Target, a family-assigned glycosyltransferase from Halobacteria: MGWDAESRHVLFPYPREREVKNYPRAERVVDAAREYLDTPVTLHSVTGVPHAEMPTYLNAADALLLTSNHEGSPNAVKEALACNLPVVATDVGDVRTRLDGLAQAHVGRSDAELVDGLVAVLRSDERPRGRERVREISRQHTGEQLLALYREVVDG

Starting minibinder, 82 residues: SREFALFLLALLVSDNDDDAQDFIFLFMAMSPEEKKEISKQIIELYNKLKNKEYKEKIKRKLEKFEKEYGLPSLSEIVKAMQ

A model of the two together, with the target as the first chain:
């Protein structure tokens, strides 16, 4: 990957120029968080990557930072969860619903809340059980299929 | 785990397009070691299935993903289903 092992790596999964994604806010949050951390922090705007390569970036990162002004159901959050990547995000769209109760996931409305969340995540090596959360979310609409498959393959 | 492999197959049998996208991203997110183990479990469970409709859906979607993403580990699964 080439990312410096001595730094903590914060992933912003959008182009810097997309106004709704609010890269300037991500910059402010990271700048403020640096004051509370003993390690260097590098903010990465990751864009133009083939979808198949995206897990490589998510697996190399220490946190996903989503500072969007508005979202519906951001794929970046689900993708980060699938990689067990900590998430720090604004309280937009369905983000709070998706992250509520999950360790190493923080949702905030103010810069201060986002900074606190980012500092907490970057001070820890612990990873959330994000992949399990994806399974929990999906079970609501795959339950019948899962039960049917289970019955076919489980010998009693 | 065997339970997680069943969940992945349920995503492929689902009529919801978002479930198929969840499958491929979850698979891509796995380490090489995880992919090897989960692929073995998927093949084993697939071979136990008797429901022809389910087997057809699984095979068709995996073949589509194999063509689209070109992942060696996915090609191994598809070959085992021939």
């Amino acid at each position: 990957m080439g990312w410096d092992a001595e730094s903590r790596h914060v992933l912003f999964p959008y182009p810097r120029e997309r106004e709704v994604k609010n890269y300037p806010r991500a910059e402010r949050v990271v700048d403020a968080a640096r004051e509370y951390l003993d390690t260097p922090v590098t903010l990465h705007s990751v864009t133009g990557v083939p979808h198949a390569e995206m897990p490589t970036y998510l697996n190399a990162a220490d946190a996903l930072l989503l500072t969007s002004n508005h979202e519906g159901s951001p794929n970046a959050v689900k993708e980060a969860l699938a990689c067990n990547l900590p998430v720090v995000a604004t309280d937009v769209g369905d983000v709070r619903t998706r992250l509520d109760g999950l360790a190493q996931a923080h949702v905030g409305r103010s810069d201060a809340e986002l900074v606190d969340g980012l500092v907490a995540v970057l001070r820890s090596d612990e990873r959330p059980r994000g992949r399990e959360r994806v399974r929990e979310i999906s079970r609501q609409h795959t339950g019948e299929q899962l039960l049917a498959l289970y019955r076919e393959v489980v010998d009693g | 785990s065997r339970e997680f492999a069943l969940f992945l197959l349920a995503l492929l049998v689902s009529d919801n397009d978002d479930d198929a996208q969840d499958f491929i991203f979850l698979f891509m997110a796995m380490s090489p070691e995880e992919k090897k183990e989960i692929s073995k479990q998927i093949i084993e469970l697939y071979n136990k299935l008797k429901n022809k409709e389910y087997k057809e859906k699984i095979k068709r979607k995996l073949e589509k993903f194999e063509k689209e993403y070109g992942l060696p580990s996915l090609s191994e699964i598809v070959k085992a289903m021939q």

The site was mostly helical. Binder helix 1 lay along the target from Arg131 to Val153, where arginines gave way to a hydrophobic patch around Leu146 and Leu149. Binder helix 2 reached across to target His51, Lys78 and Ala82. All structures and outcomes here were computed, not measured in experiments. Each round started from the best design so far, called the parent.

## Round 1: F25I

Binder Phe25, on helix 2, lay against target His51, Met54, Pro55, Leu58, Glu79 and Ala82. The swap ranked better and became the parent. Ile25 settled on a smaller patch, target Lys78 and Glu79, so a compact side chain may have fitted this partly charged surface more easily than the ring.

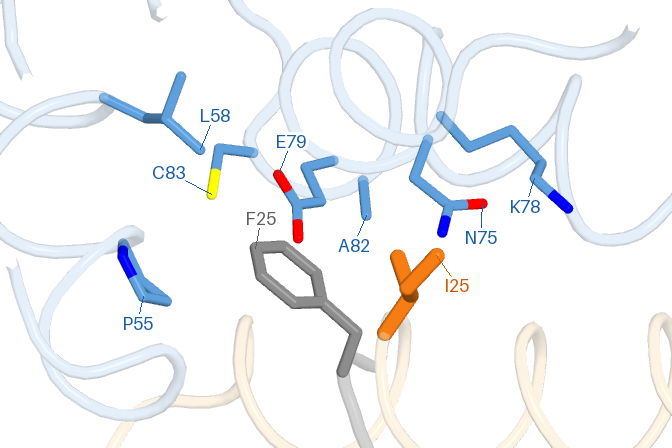
F25I near target Pro55, Lys78 and Glu79, with the old side chain gray, the new one orange and target residues blue. In every panel, a dashed line is a polar contact in that particular model; the discussion ignores those that don't recur across predictions.

## Round 2: L11A

Binder Leu11, on helix 1, only grazed target Ser138 and Thr142. Alanine came out far behind in the prediction. It still brushed Thr142, but contacts shifted along the helix, and binder Phe4 left target Arg135. The leucine perhaps helped position helix 1.

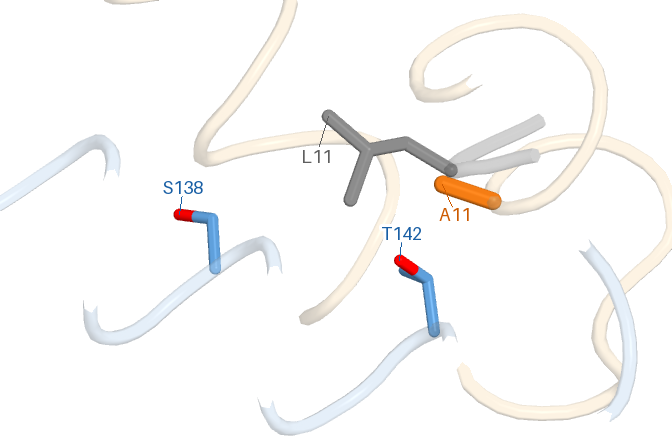
L11A beside target Ser138 and Thr142.

## Round 3: D19Q

Binder Asp19, on helix 2, rested on target Thr142. Glutamine ranked far worse, and the complex could not be modelled reliably. The longer side chain may have lacked room.

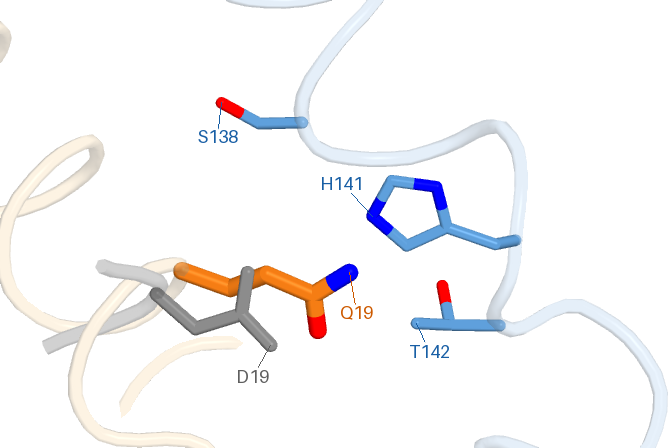
D19Q with target Ser138, His141 and Thr142.

## Round 4: M28Y

On helix 2, binder Met28 touched target His51 and Ala52. The swap was expected to hurt badly. Tyr28 met the same residues, so the contacts did not explain the drop.

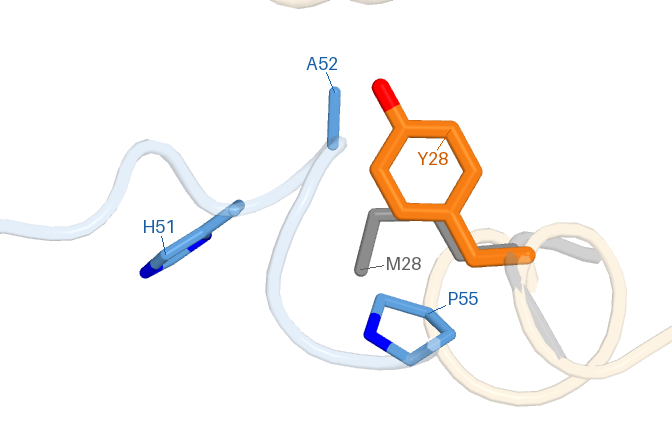
M28Y near target His51, Ala52 and Pro55.

## Round 5: Y69A

Binder Tyr69, on helix 4, leaned on target His51. The variant was expected to be a weaker binder. Ala69 made no lasting contact, and binder Met28 also lost His51, suggesting that the ring supported this edge of the interface.

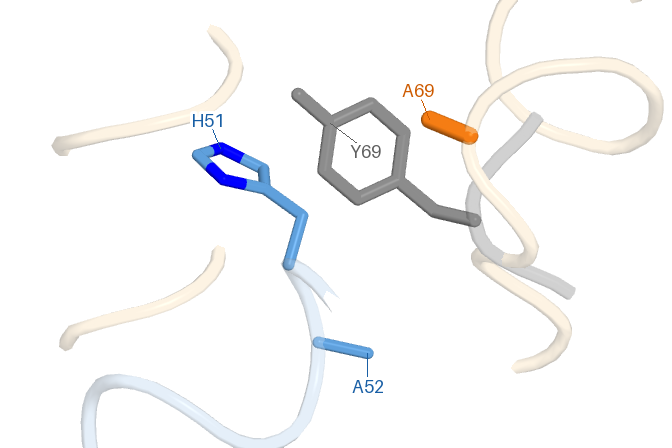
Y69A beside target His51 and Ala52.

## Round 6: D22E

Binder Asp22, on helix 2, formed a salt bridge with target Lys78 and a hydrogen bond to target Ser138. Glutamate ranked far worse. It kept both and added a bridge to target Arg98, leaving the result unexplained by contacts. The extra methylene possibly carried a cost in strain or flexibility.

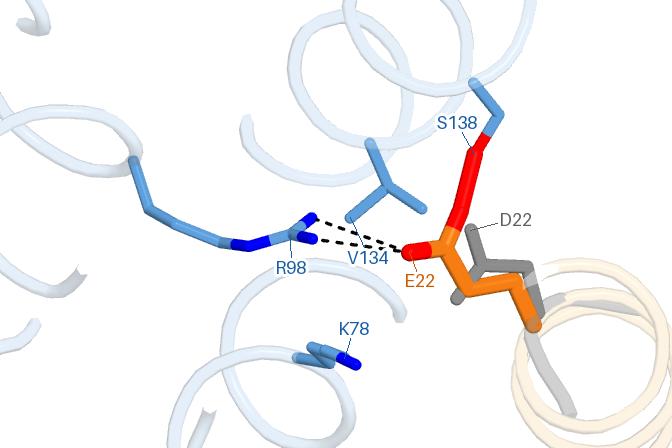
D22E among target Lys78, Arg98 and Ser138.

## Round 7: D19A/F65H/S75K

Binder Asp19 sat against target Thr142, while binder Phe65 and Ser75, on helices 4 and 5, had no stable target partners. The combination came out ahead in the prediction, and all three swaps were carried forward. Ala19 touched target His141, whose backbone gained a hydrogen bond from binder Ser14, and binder Ala10 and Leu11 closed onto target Thr142. Binder His65 and Lys75 stayed off the interface. A smaller residue 19 may have allowed closer approach, though this round alone could not assign credit.

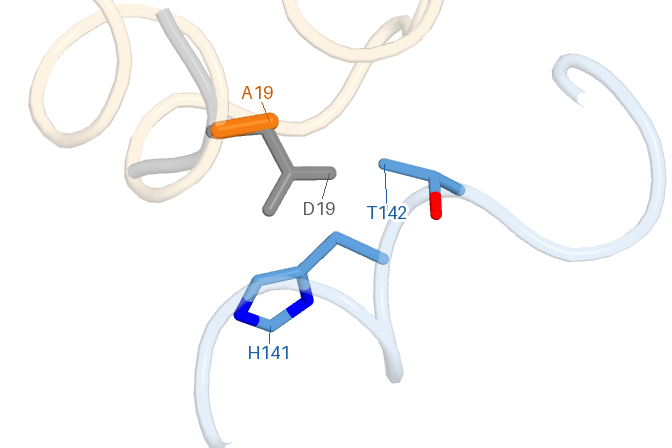
D19A beside target His141 and Thr142.

## Round 8: L26I

Binder Leu26, on helix 2, covered target Val134 and Arg135. Isoleucine ranked about the same, so the parent stayed. Ile26 kept only Val134, and binder Ala29 lost its backbone hydrogen bond to target Arg131, while binder Leu11 gained target Ser138. These changes may have offset each other.

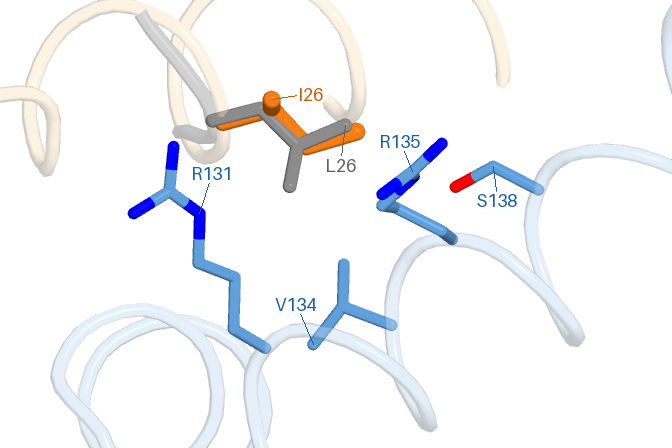
L26I near target Arg131, Val134 and Arg135.

## Round 9: E34N/K48R/Y54D

On binder helix 3, Glu34 paired with target Arg131 and Lys48 skimmed target Val153. Binder Tyr54, on helix 4, lay over target Ala148 and Leu149. Together the swaps came out far behind in the prediction, with no dependable placement on the target. Losing the salt bridge or putting a charge on hydrophobic surface could each have contributed.

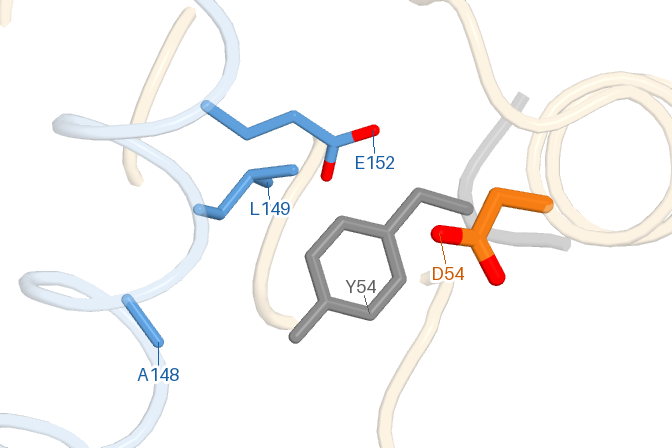
Y54D with target Ala148, Leu149 and Glu152.

## Round 10: A10I/L26I/L49D

Binder Ala10, on helix 1, fitted against target Thr142 and Leu146, and binder Leu26 against target Val134 and Arg135. Leu49, in a binder loop, touched target Leu149 and Glu152. This variant ranked far worse, and its binding mode was uncertain. Since L26I alone had been neutral, crowding at position 10 or an acid at 49 seemed likelier causes.

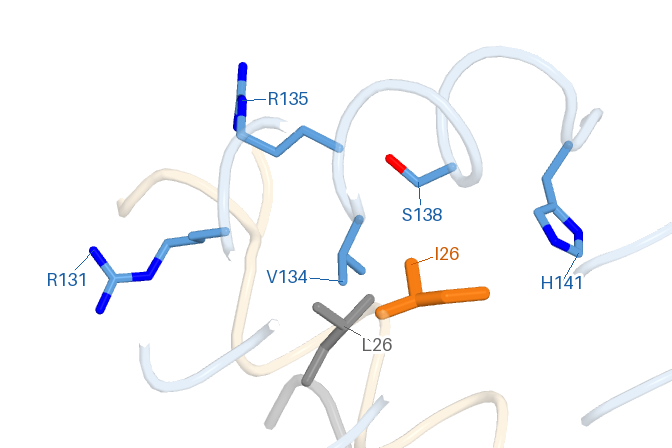
L26I among target Val134, Arg135 and Ser138.

## Round 11: Q21A

Binder Gln21, on helix 2, made only glancing contact with target Asn75. Trimming it was expected to hurt. Ala21 had no steady partner, and binder Ala19 lost target His141, so the glutamine may have helped seat this end of the helix.

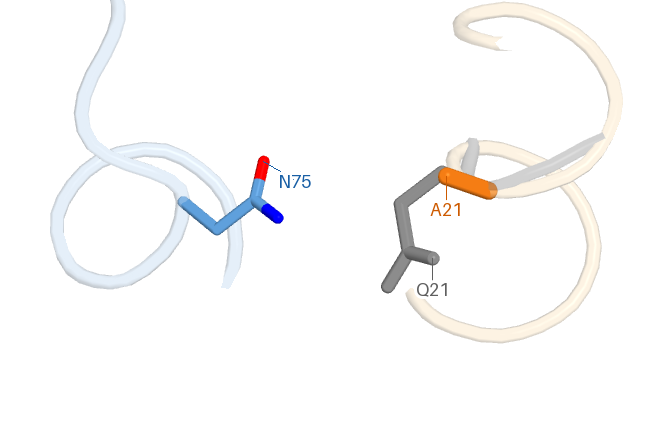
Q21A beside target Asn75.

## Round 12: A19D

Binder Ala19 touched target His141, and this swap restored the starting residue. It ranked worse. Asp19 hydrogen-bonded to His141 and rested on target Thr142, but the contacts gained by binder Ala10, Leu11 and Ser14 in round 7 disappeared. This isolated a benefit of alanine, probably that it left room for its neighbours to reach the target.

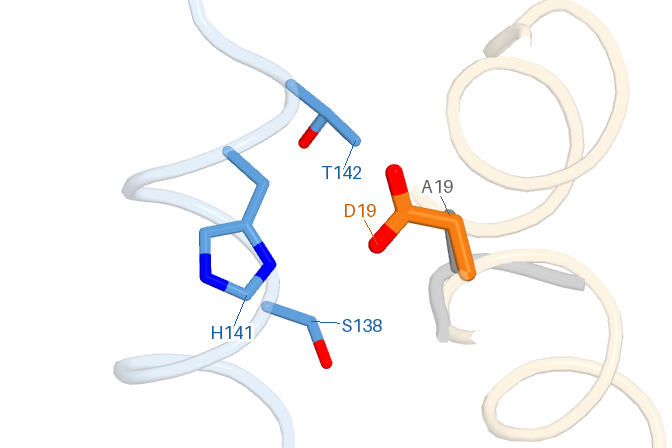
A19D with target Ser138, His141 and Thr142.

## Round 13: L49K

Binder Leu49 nestled against target Leu149 and Glu152. The lysine variant was expected to be a much weaker binder, and no trustworthy arrangement emerged. Although lysine could in principle pair with Glu152, hydrophobic cover of Leu149 apparently mattered more.

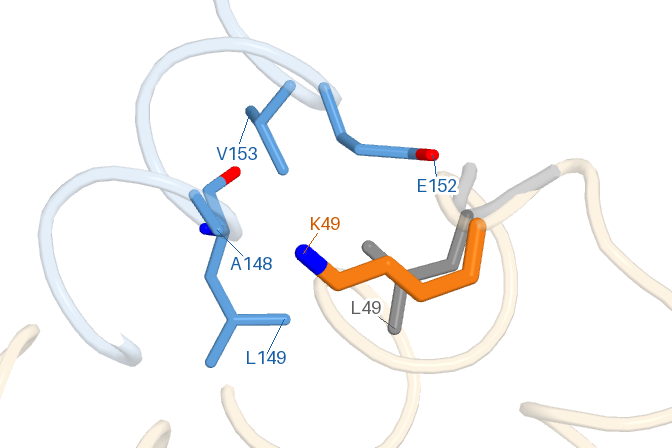
L49K laid onto the parent's pose, near target Leu149 and Glu152.

## Round 14: F7Q/E34K/K48M

Binder Phe7, on helix 1, spanned target Arg135, Ser138, Arg139 and Thr142. Binder Glu34 bridged to target Arg131, and binder Lys48 just reached target Val153. The set ranked far worse. Gln7 hydrogen-bonded to target Arg135 and touched target Leu146, and Met48 lay on Val153, but Lys34 found no lasting partner. Charge reversal beside Arg131 was a plausible cause, though it was not tested alone.

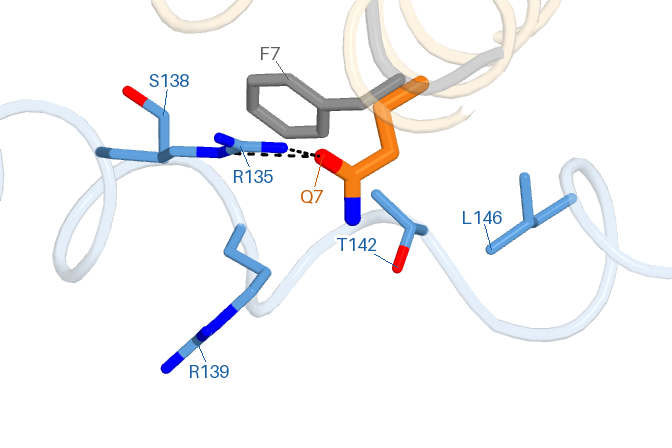
F7Q near target Arg135, Arg139 and Leu146.

## Round 15: F7E

The ring of binder Phe7 lay against target Arg135 and Arg139, as well as Ser138 and Thr142. Glutamate came out far ahead in the prediction, giving a new parent. Glu7 formed salt bridges with both arginines and touched target Leu146. Hydrogen bonding to the backbone of target His141 passed from binder Ser14 to Asn16. An acid likely complemented the paired positive charges in a way that neutral side chains could not.

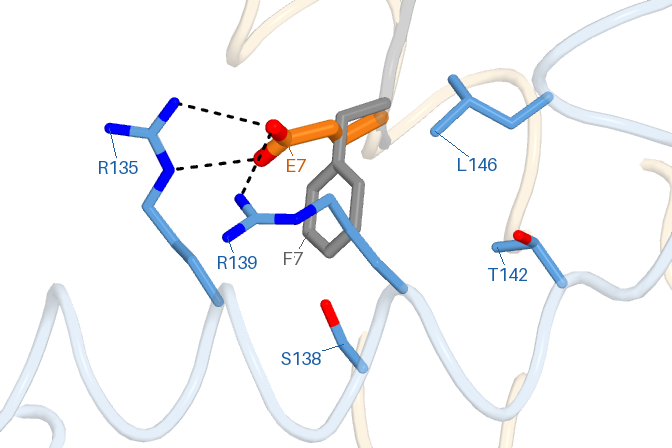
F7E near target Arg135, Arg139 and Leu146.

## Round 16: Y69R

Binder Tyr69 still rested on target His51. With arginine there, the design ranked worse. Arg69 kept the contact, but others shifted, with binder Asn16 and Asp18 losing interactions with target His141. Taken with round 5, this suggested that an aromatic ring suited His51 better than a small or flexible, charged side chain.

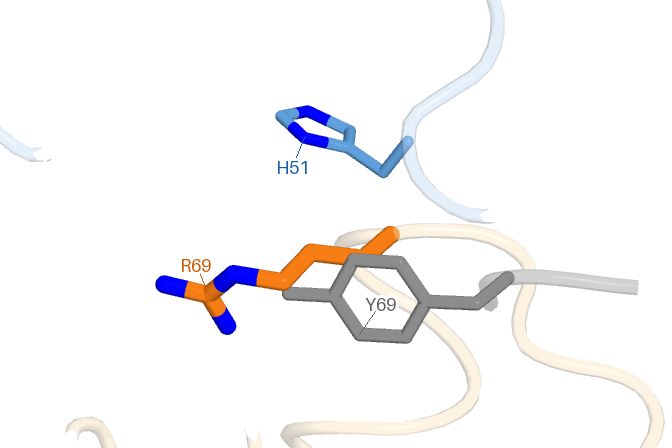
Y69R beside target His51.

## Round 17: A10R/N51S/Y69D

Binder Ala10 touched target Thr142 and Leu146, binder loop residue Asn51 made a backbone hydrogen bond to target Glu152, and binder Tyr69 met target His51. The swaps were expected to hurt severely, and the model gave no reliable complex. Bulk and charge at position 10 or loss of the ring at 69 could have been responsible, but their effects were not separated.

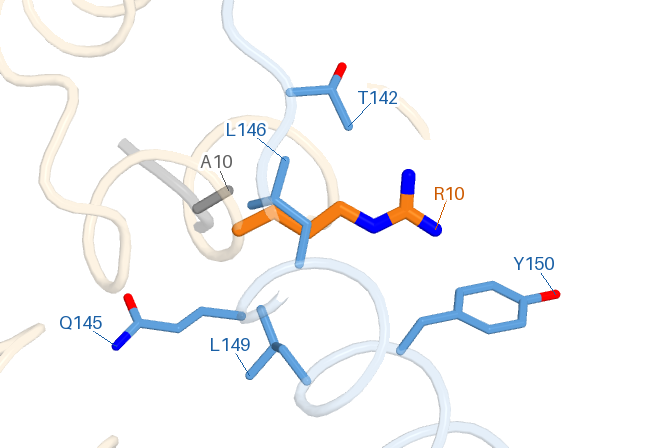
A10R among target Thr142, Gln145 and Leu146.

## Final design

The overall best came from round 15: SREFALELLALLVSDNDDAAQDFIILFMAMSPEEKKEISKQIIELYNKLKNKEYKEKIKRKLEKHEKEYGLPSLKEIVKAMQ

It carried F7E/D19A/F25I/F65H/S75K and ranked far better than the start, with a confidently predicted interface.

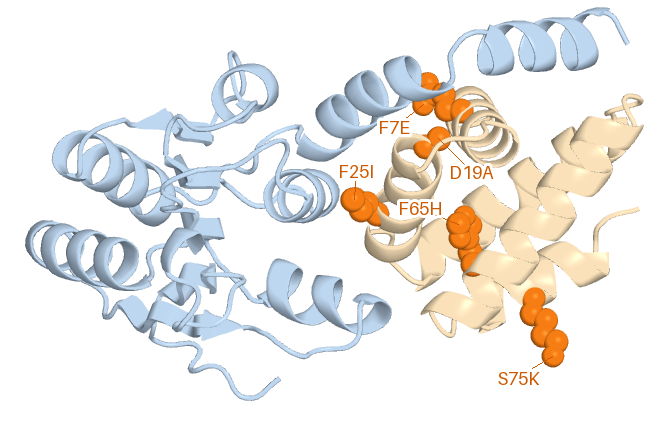
The final complex, with the target pale blue, the binder pale orange and side chains changed from the start as orange spheres.

The predictions favored binder acids facing the target's basic residues: Glu7 at Arg135 and Arg139, the short Asp22 at Lys78 and, less certainly, Glu34 at Arg131. They also favored hydrophobic cover, with binder Leu49 on target Leu149, binder Leu11 by target Thr142, and leucine or isoleucine at binder position 26. Elsewhere in the binder, compact side chains did best at 19 and 25, glutamine at 21, methionine at 28 and tyrosine at 69.

The predictions disfavored longer side chains at binder positions 19 and 22, tyrosine at 28, charge at 49 or 69, and trimming 11, 21 or 69 to alanine. Binder Ala10 and Tyr54 also seemed worth keeping, though they were changed only alongside other swaps.